Client: The target is a DUF2316 family protein from Lactobacillaceae: MSLNFLERKRTSKELKSNFELLGKSSKEVAVALGTNEDKINDILNLKNAKMEDPWILKNYMDTEIRKNGKEPIKYSKLVGNHENYYFLDIDYINGKKIE

The starting nanobody, numbered sequentially along its chain, is: QVQLVESGGGSVQPGGSLRLSCVVSGYILGGLIIGWFRQVPGKGLEWVSGIAGSTGKTYYADSVKGRFTISQDNAKNTVYLQMNSLKPEDTAMYYCAAEYGFFPGGGEYEYWGKGTQVTVSS

Consultant: Every structure and outcome here reflects a computed view of the interface, not a laboratory measurement.

Client: What does G53->D/S54->T in the binder's CDR2 do?

Consultant: It is predicted to be very harmful. G53 grazes target M51, while S54 rests against M51 and hydrogen-bonds to target E52. The new design has no reliable placement. Crowding or repulsion from E52 is plausible, but neither substitution is isolated.

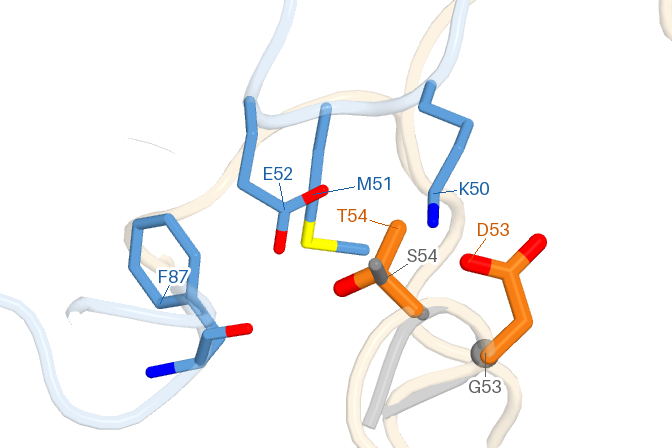
G53->D/S54->T overlaid on the earlier pose, with old side chains gray, new ones orange, and target K50, M51, E52 and F87 blue. Each close-up shows one of several predicted models, with close polar atoms joined by dashes; the discussion ignores those that don't recur across predictions.

Client: And E110->S in CDR3?

Consultant: It is predicted to be harmless, with no clear gain, so the baseline stays. A salt bridge to target R8 and a hydrogen bond to target S2 give way to a hydrogen bond with target N4. New bonds from binder E99 and Y100 may help compensate.

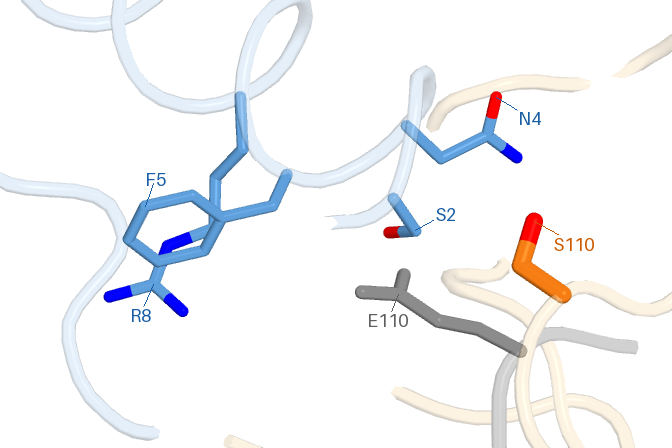
E110->S beside target S2, N4 and R8.

Client: What about S54->Y/G101->A, spanning CDR2 and CDR3?

Consultant: The modelled interface deteriorates sharply, leaving no dependable pose. Both original residues are small and lie against target M51, with G101 also near target F87 and L88. Either site may lack room for more.

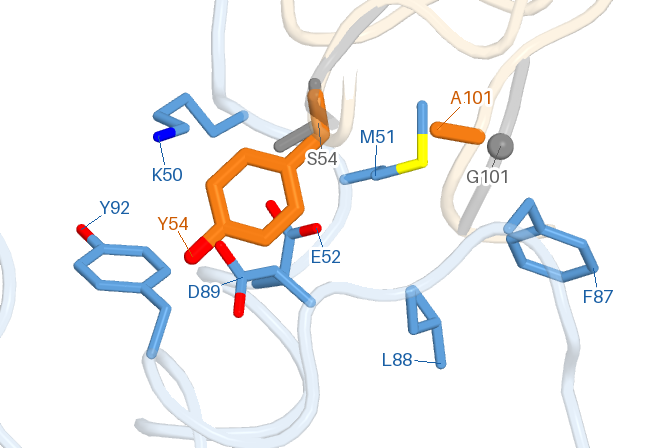
S54->Y/G101->A overlaid on the earlier pose, near target M51, E52, F87 and L88.

Client: How does Y27->R in CDR1 fare?

Consultant: It is predicted to destabilize the complex greatly. Tyrosine lies against target K47 and N48 and hydrogen-bonds to the backbone of L46, N48 and A49. Arginine yields no convincing arrangement, perhaps because it cannot imitate a hydroxyl held on a rigid ring.

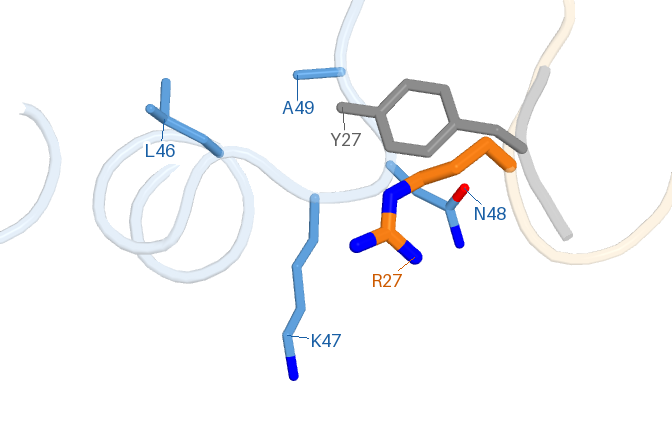
Y27->R beside target L46, K47, N48 and A49.

Client: And G101->S alone?

Consultant: This is predicted to be very harmful. Glycine skims target M51, F87 and L88, whereas serine leaves the binder's position uncertain. The loop may need glycine's small size or unusual backbone freedom.

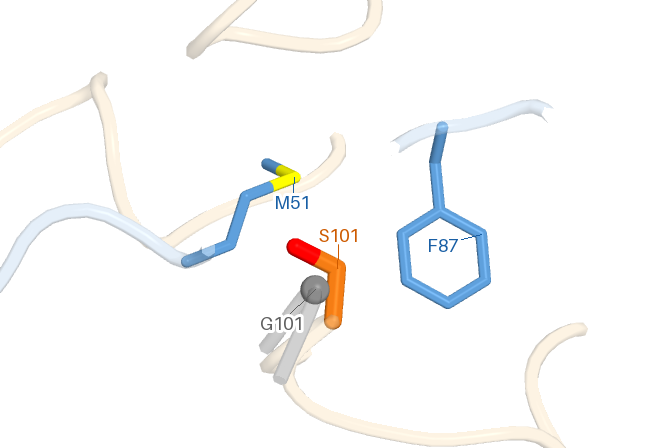
G101->S near target M51 and F87.

Client: What happens with I33->S in CDR1?

Consultant: The modelled interface deteriorates severely. Isoleucine presses against target F87, and serine gives no trustworthy pose, suggesting that this aromatic ring needs a nonpolar partner.

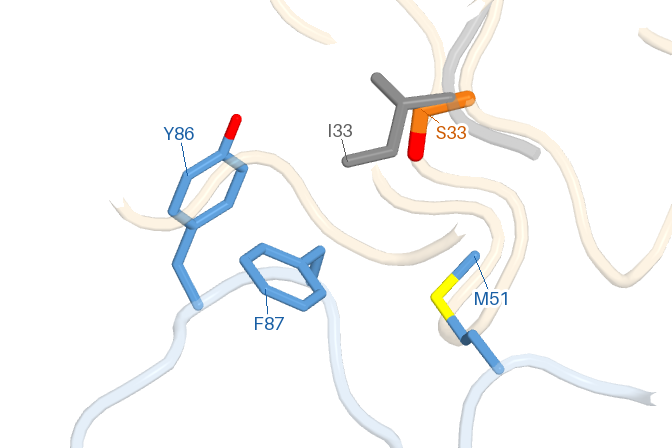
I33->S overlaid on the earlier pose, near target M51, Y86 and F87.

Client: What about I28->T/F102->Y, in CDR1 and CDR3?

Consultant: Strong destabilization is predicted, with no settled pose. I28 lies along target N48, A49 and K50, while F102 nestles among target L46, A49, M51 and P54. Both substitutions add hydroxyls where nonpolar packing may matter, and either could be responsible.

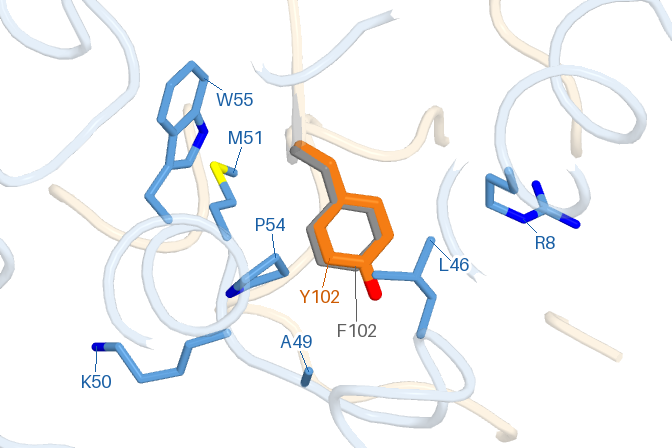
F102->Y among target L46, A49, M51, P54 and W55.

Client: And Y100->F/P104->S in CDR3?

Consultant: The modelled interface improves, and this design becomes the baseline. F100 leans on target R8 as tyrosine does, so the hydroxyl seems dispensable. S104 only brushes target Y85, where proline fits closely. Binder Y27 and Y59 gain packing against target A49 and F87, respectively. Neither substitution can be credited alone.

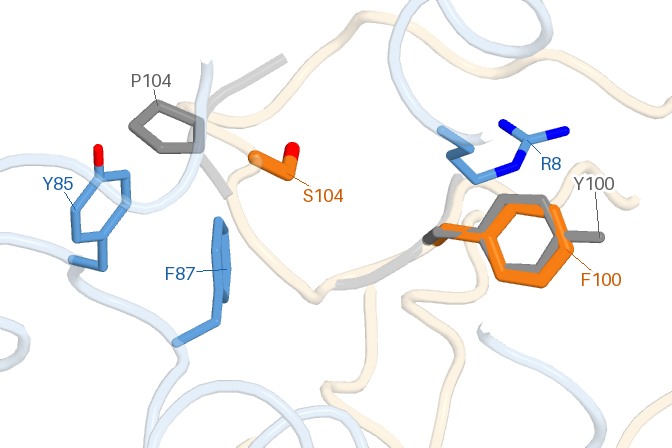
Y100->F/P104->S beside target R8, Y85 and F87.

Client: What does I33->V/G101->P do?

Consultant: The pair is predicted to be very harmful. The shorter valine scarcely reaches target F87. Proline gains packing against target M51 and F87, but binder F102 loses its backbone hydrogen bond to target W55, possibly reflecting a distorted loop.

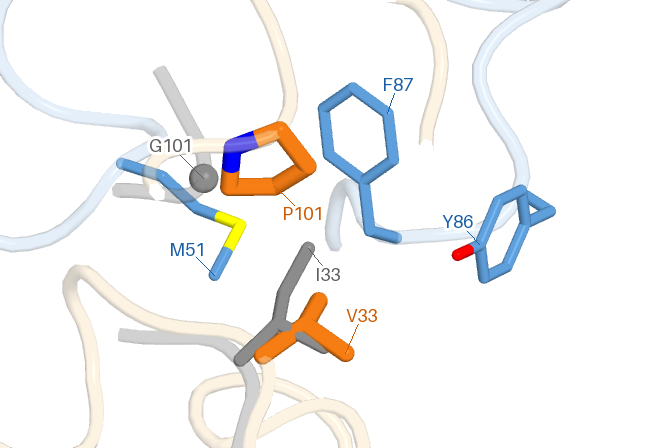
I33->V/G101->P near target M51, Y86 and F87.

Client: And G101->W?

Consultant: The modelled interface deteriorates drastically. Glycine's light contact with target M51 and L88 gives way to an unresolved placement, consistent with this position accepting no side chain.

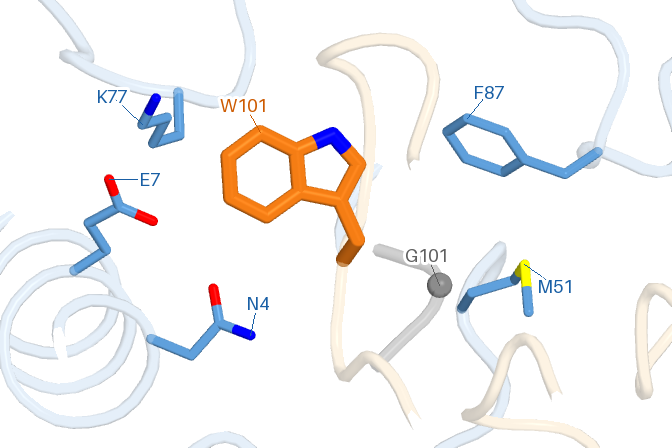
G101->W with target N4, E7, M51, K77 and F87.

Client: How about Y59->T in CDR2?

Consultant: It is predicted to be harmful. Tyrosine meets target F87, while threonine, probably too short, keeps no lasting contact. The salt bridge from binder E110 to target R8 also disappears.

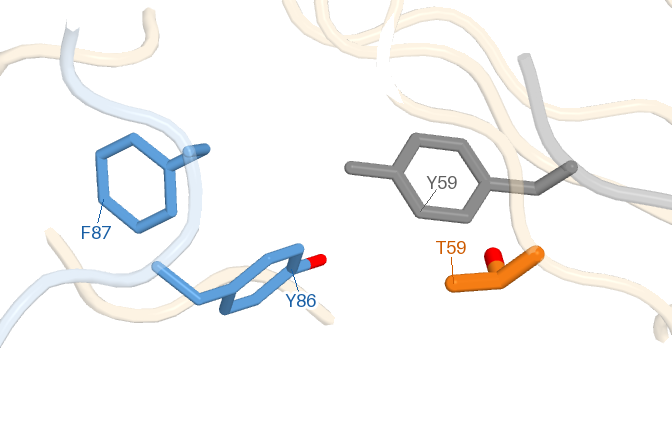
Y59->T beside target Y86 and F87.

Client: What follows from I33->N?

Consultant: Marked destabilization is predicted. Packing against target F87 is replaced by an uncertain pose. Asparagine is close to isoleucine in size, so polarity or shape is the likelier problem.

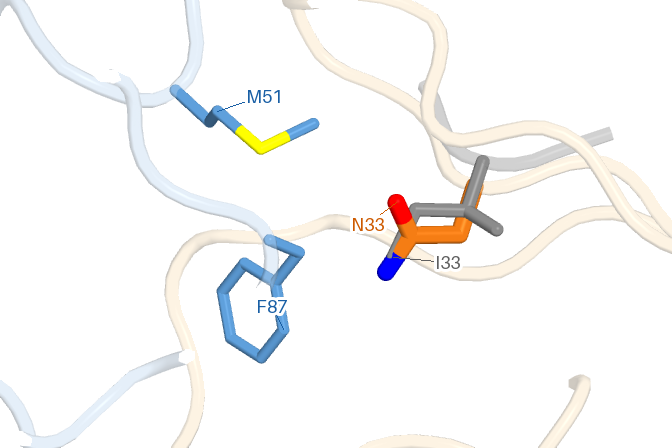
I33->N near target M51 and F87.

Client: And L32->V/I33->Y in CDR1?

Consultant: This is predicted to be highly harmful, with no credible placement. L32 only grazes target M51, while I33 sits against target F87. Tyrosine may be too bulky there, though valine could also disturb the loop.

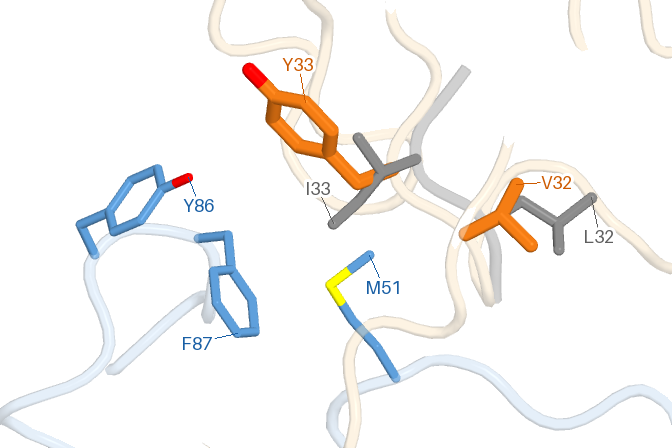
L32->V/I33->Y near target M51, Y86 and F87.

Client: What about F103->R in CDR3?

Consultant: The modelled interface deteriorates greatly. The ring fits among target E7, R8, T11, K77, L78 and Y85. Arginine finds no reliable pose, perhaps because it sacrifices that fit and brings positive charge near R8 and K77.

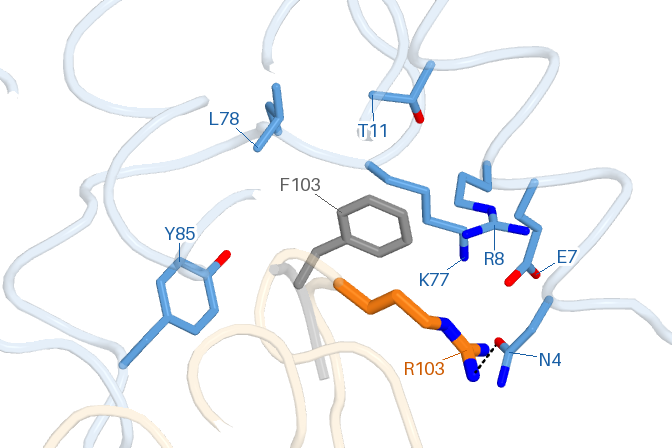
F103->R among target E7, R8, T11, K77, L78 and Y85.

Client: How does T55->G in CDR2 fare?

Consultant: It is predicted to be helpful and joins the baseline. Threonine rests against target D89, which glycine hardly reaches. The contacts do not explain the gain, although glycine might relax the turn.

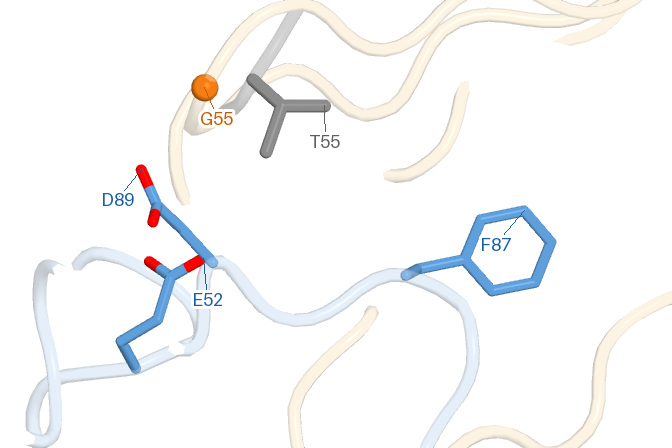
T55->G near target E52, F87 and D89.

Client: And K57->T, also in CDR2?

Consultant: It is predicted to destabilize the complex. Lysine's glancing contact with target Y86 goes, and binder A52 and Y59 both lose their packing against target F87. Lysine may help position these neighbours.

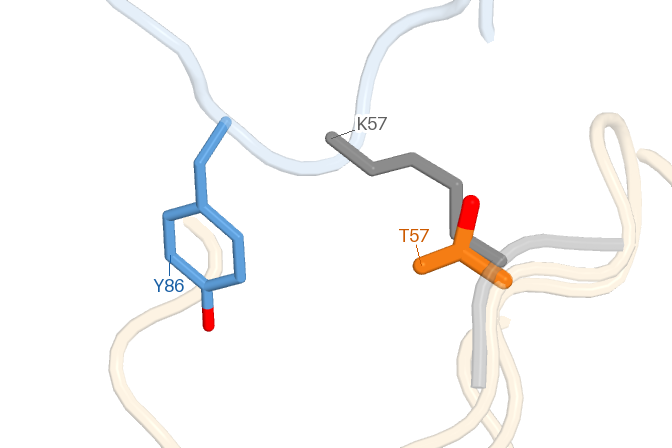
K57->T beside target Y86.

Client: What does K57->R/F102->Y do?

Consultant: The modelled interface deteriorates sharply. Arginine gains hydrogen bonds to the backbone of target Y86 and L88. However, position 102 loses packing against target A49 and M51 and its backbone bond to W55. Tyrosine is suspect, having appeared in both unfavorable pairs involving this position, but is not isolated.

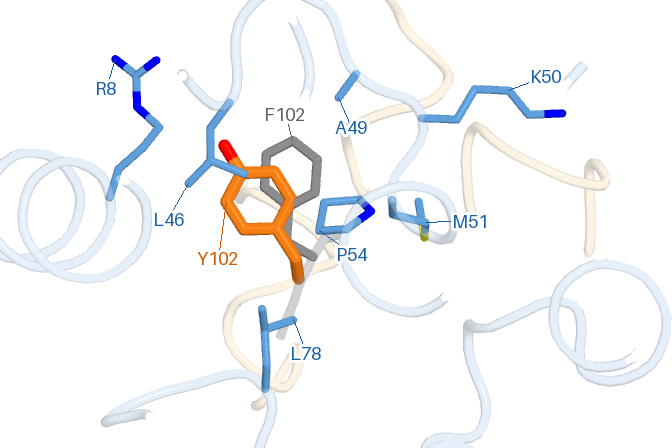
F102->Y among target R8, L46, A49, M51 and P54.

Client: What about G105->R in CDR3?

Consultant: It is predicted to stabilize the complex and is carried forward. Glycine merely skims target F87, whereas arginine lies against target Y85 and hydrogen-bonds to it. Its length and polar tip probably suit that tyrosine.

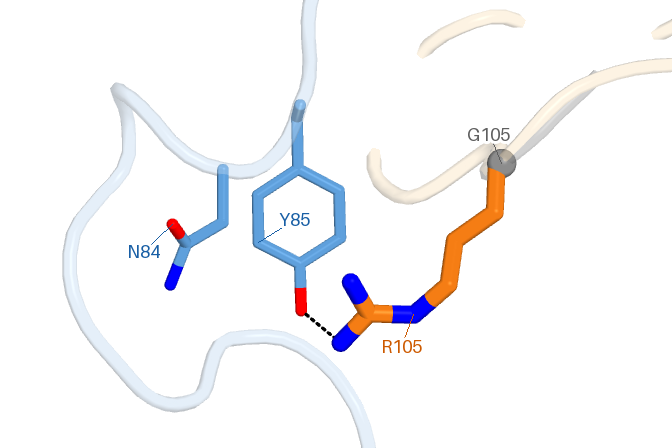
G105->R beside target N84 and Y85.

Client: And F102->L?

Consultant: It is predicted to be very harmful. Leucine keeps target L46 and P54 and reaches L78, but loses R8, A49, M51 and the backbone bond to W55. Being nonpolar seems insufficient without the ring's breadth.

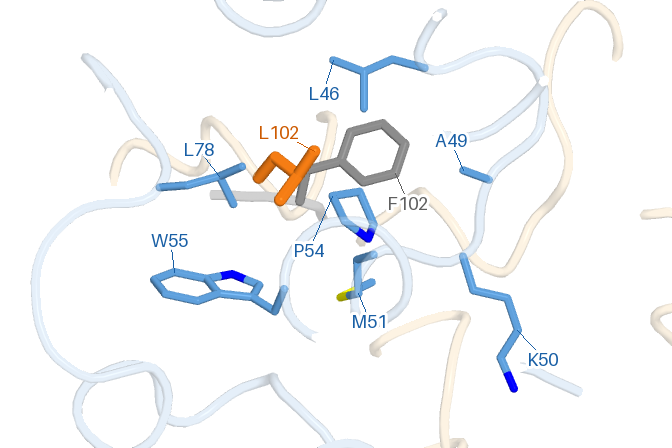
F102->L among target L46, A49, M51, P54, W55 and L78.

Client: Which design is best overall?

Consultant: The one carrying T55->G/Y100->F/P104->S/G105->R, whose confidently modelled interface improves greatly on the start: QVQLVESGGGSVQPGGSLRLSCVVSGYILGGLIIGWFRQVPGKGLEWVSGIAGSGGKTYYADSVKGRFTISQDNAKNTVYLQMNSLKPEDTAMYYCAAEFGFFSRGGEYEYWGKGTQVTVSS

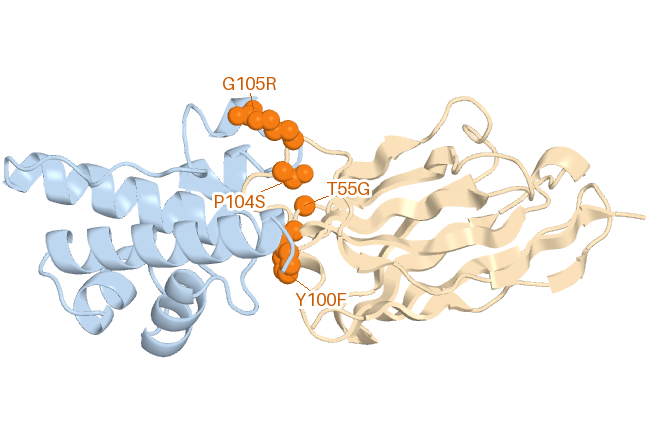
The final complex, with the target pale blue, the binder pale orange and side chains that differ from the start as orange spheres.

Client: What does this target want from a binder?

Consultant: The predictions favor phenylalanines at binder positions 102 and 103, the first among target L46, A49, M51 and P54, the second against E7, R8, T11 and K77. They favor surrounding target F87 with the binder's nonpolar I33 and A52 and aromatic Y59, with K57 kept nearby. Binder Y27 supplies a ring and hydrogen bonds along the target loop around N48.

The modelled gains come from glycine at binder position 55, arginine at 105 reaching target Y85, and F100 together with S104. The salt bridge from binder E110 appears replaceable.

In the binder, the predictions argue against replacing G101, making position 33 polar, putting arginine at 27 or 103, and shortening 57 or 59 to threonine. They also disfavor leucine at 102 and, on evidence from pairs alone, tyrosine there or added bulk around G53 and S54.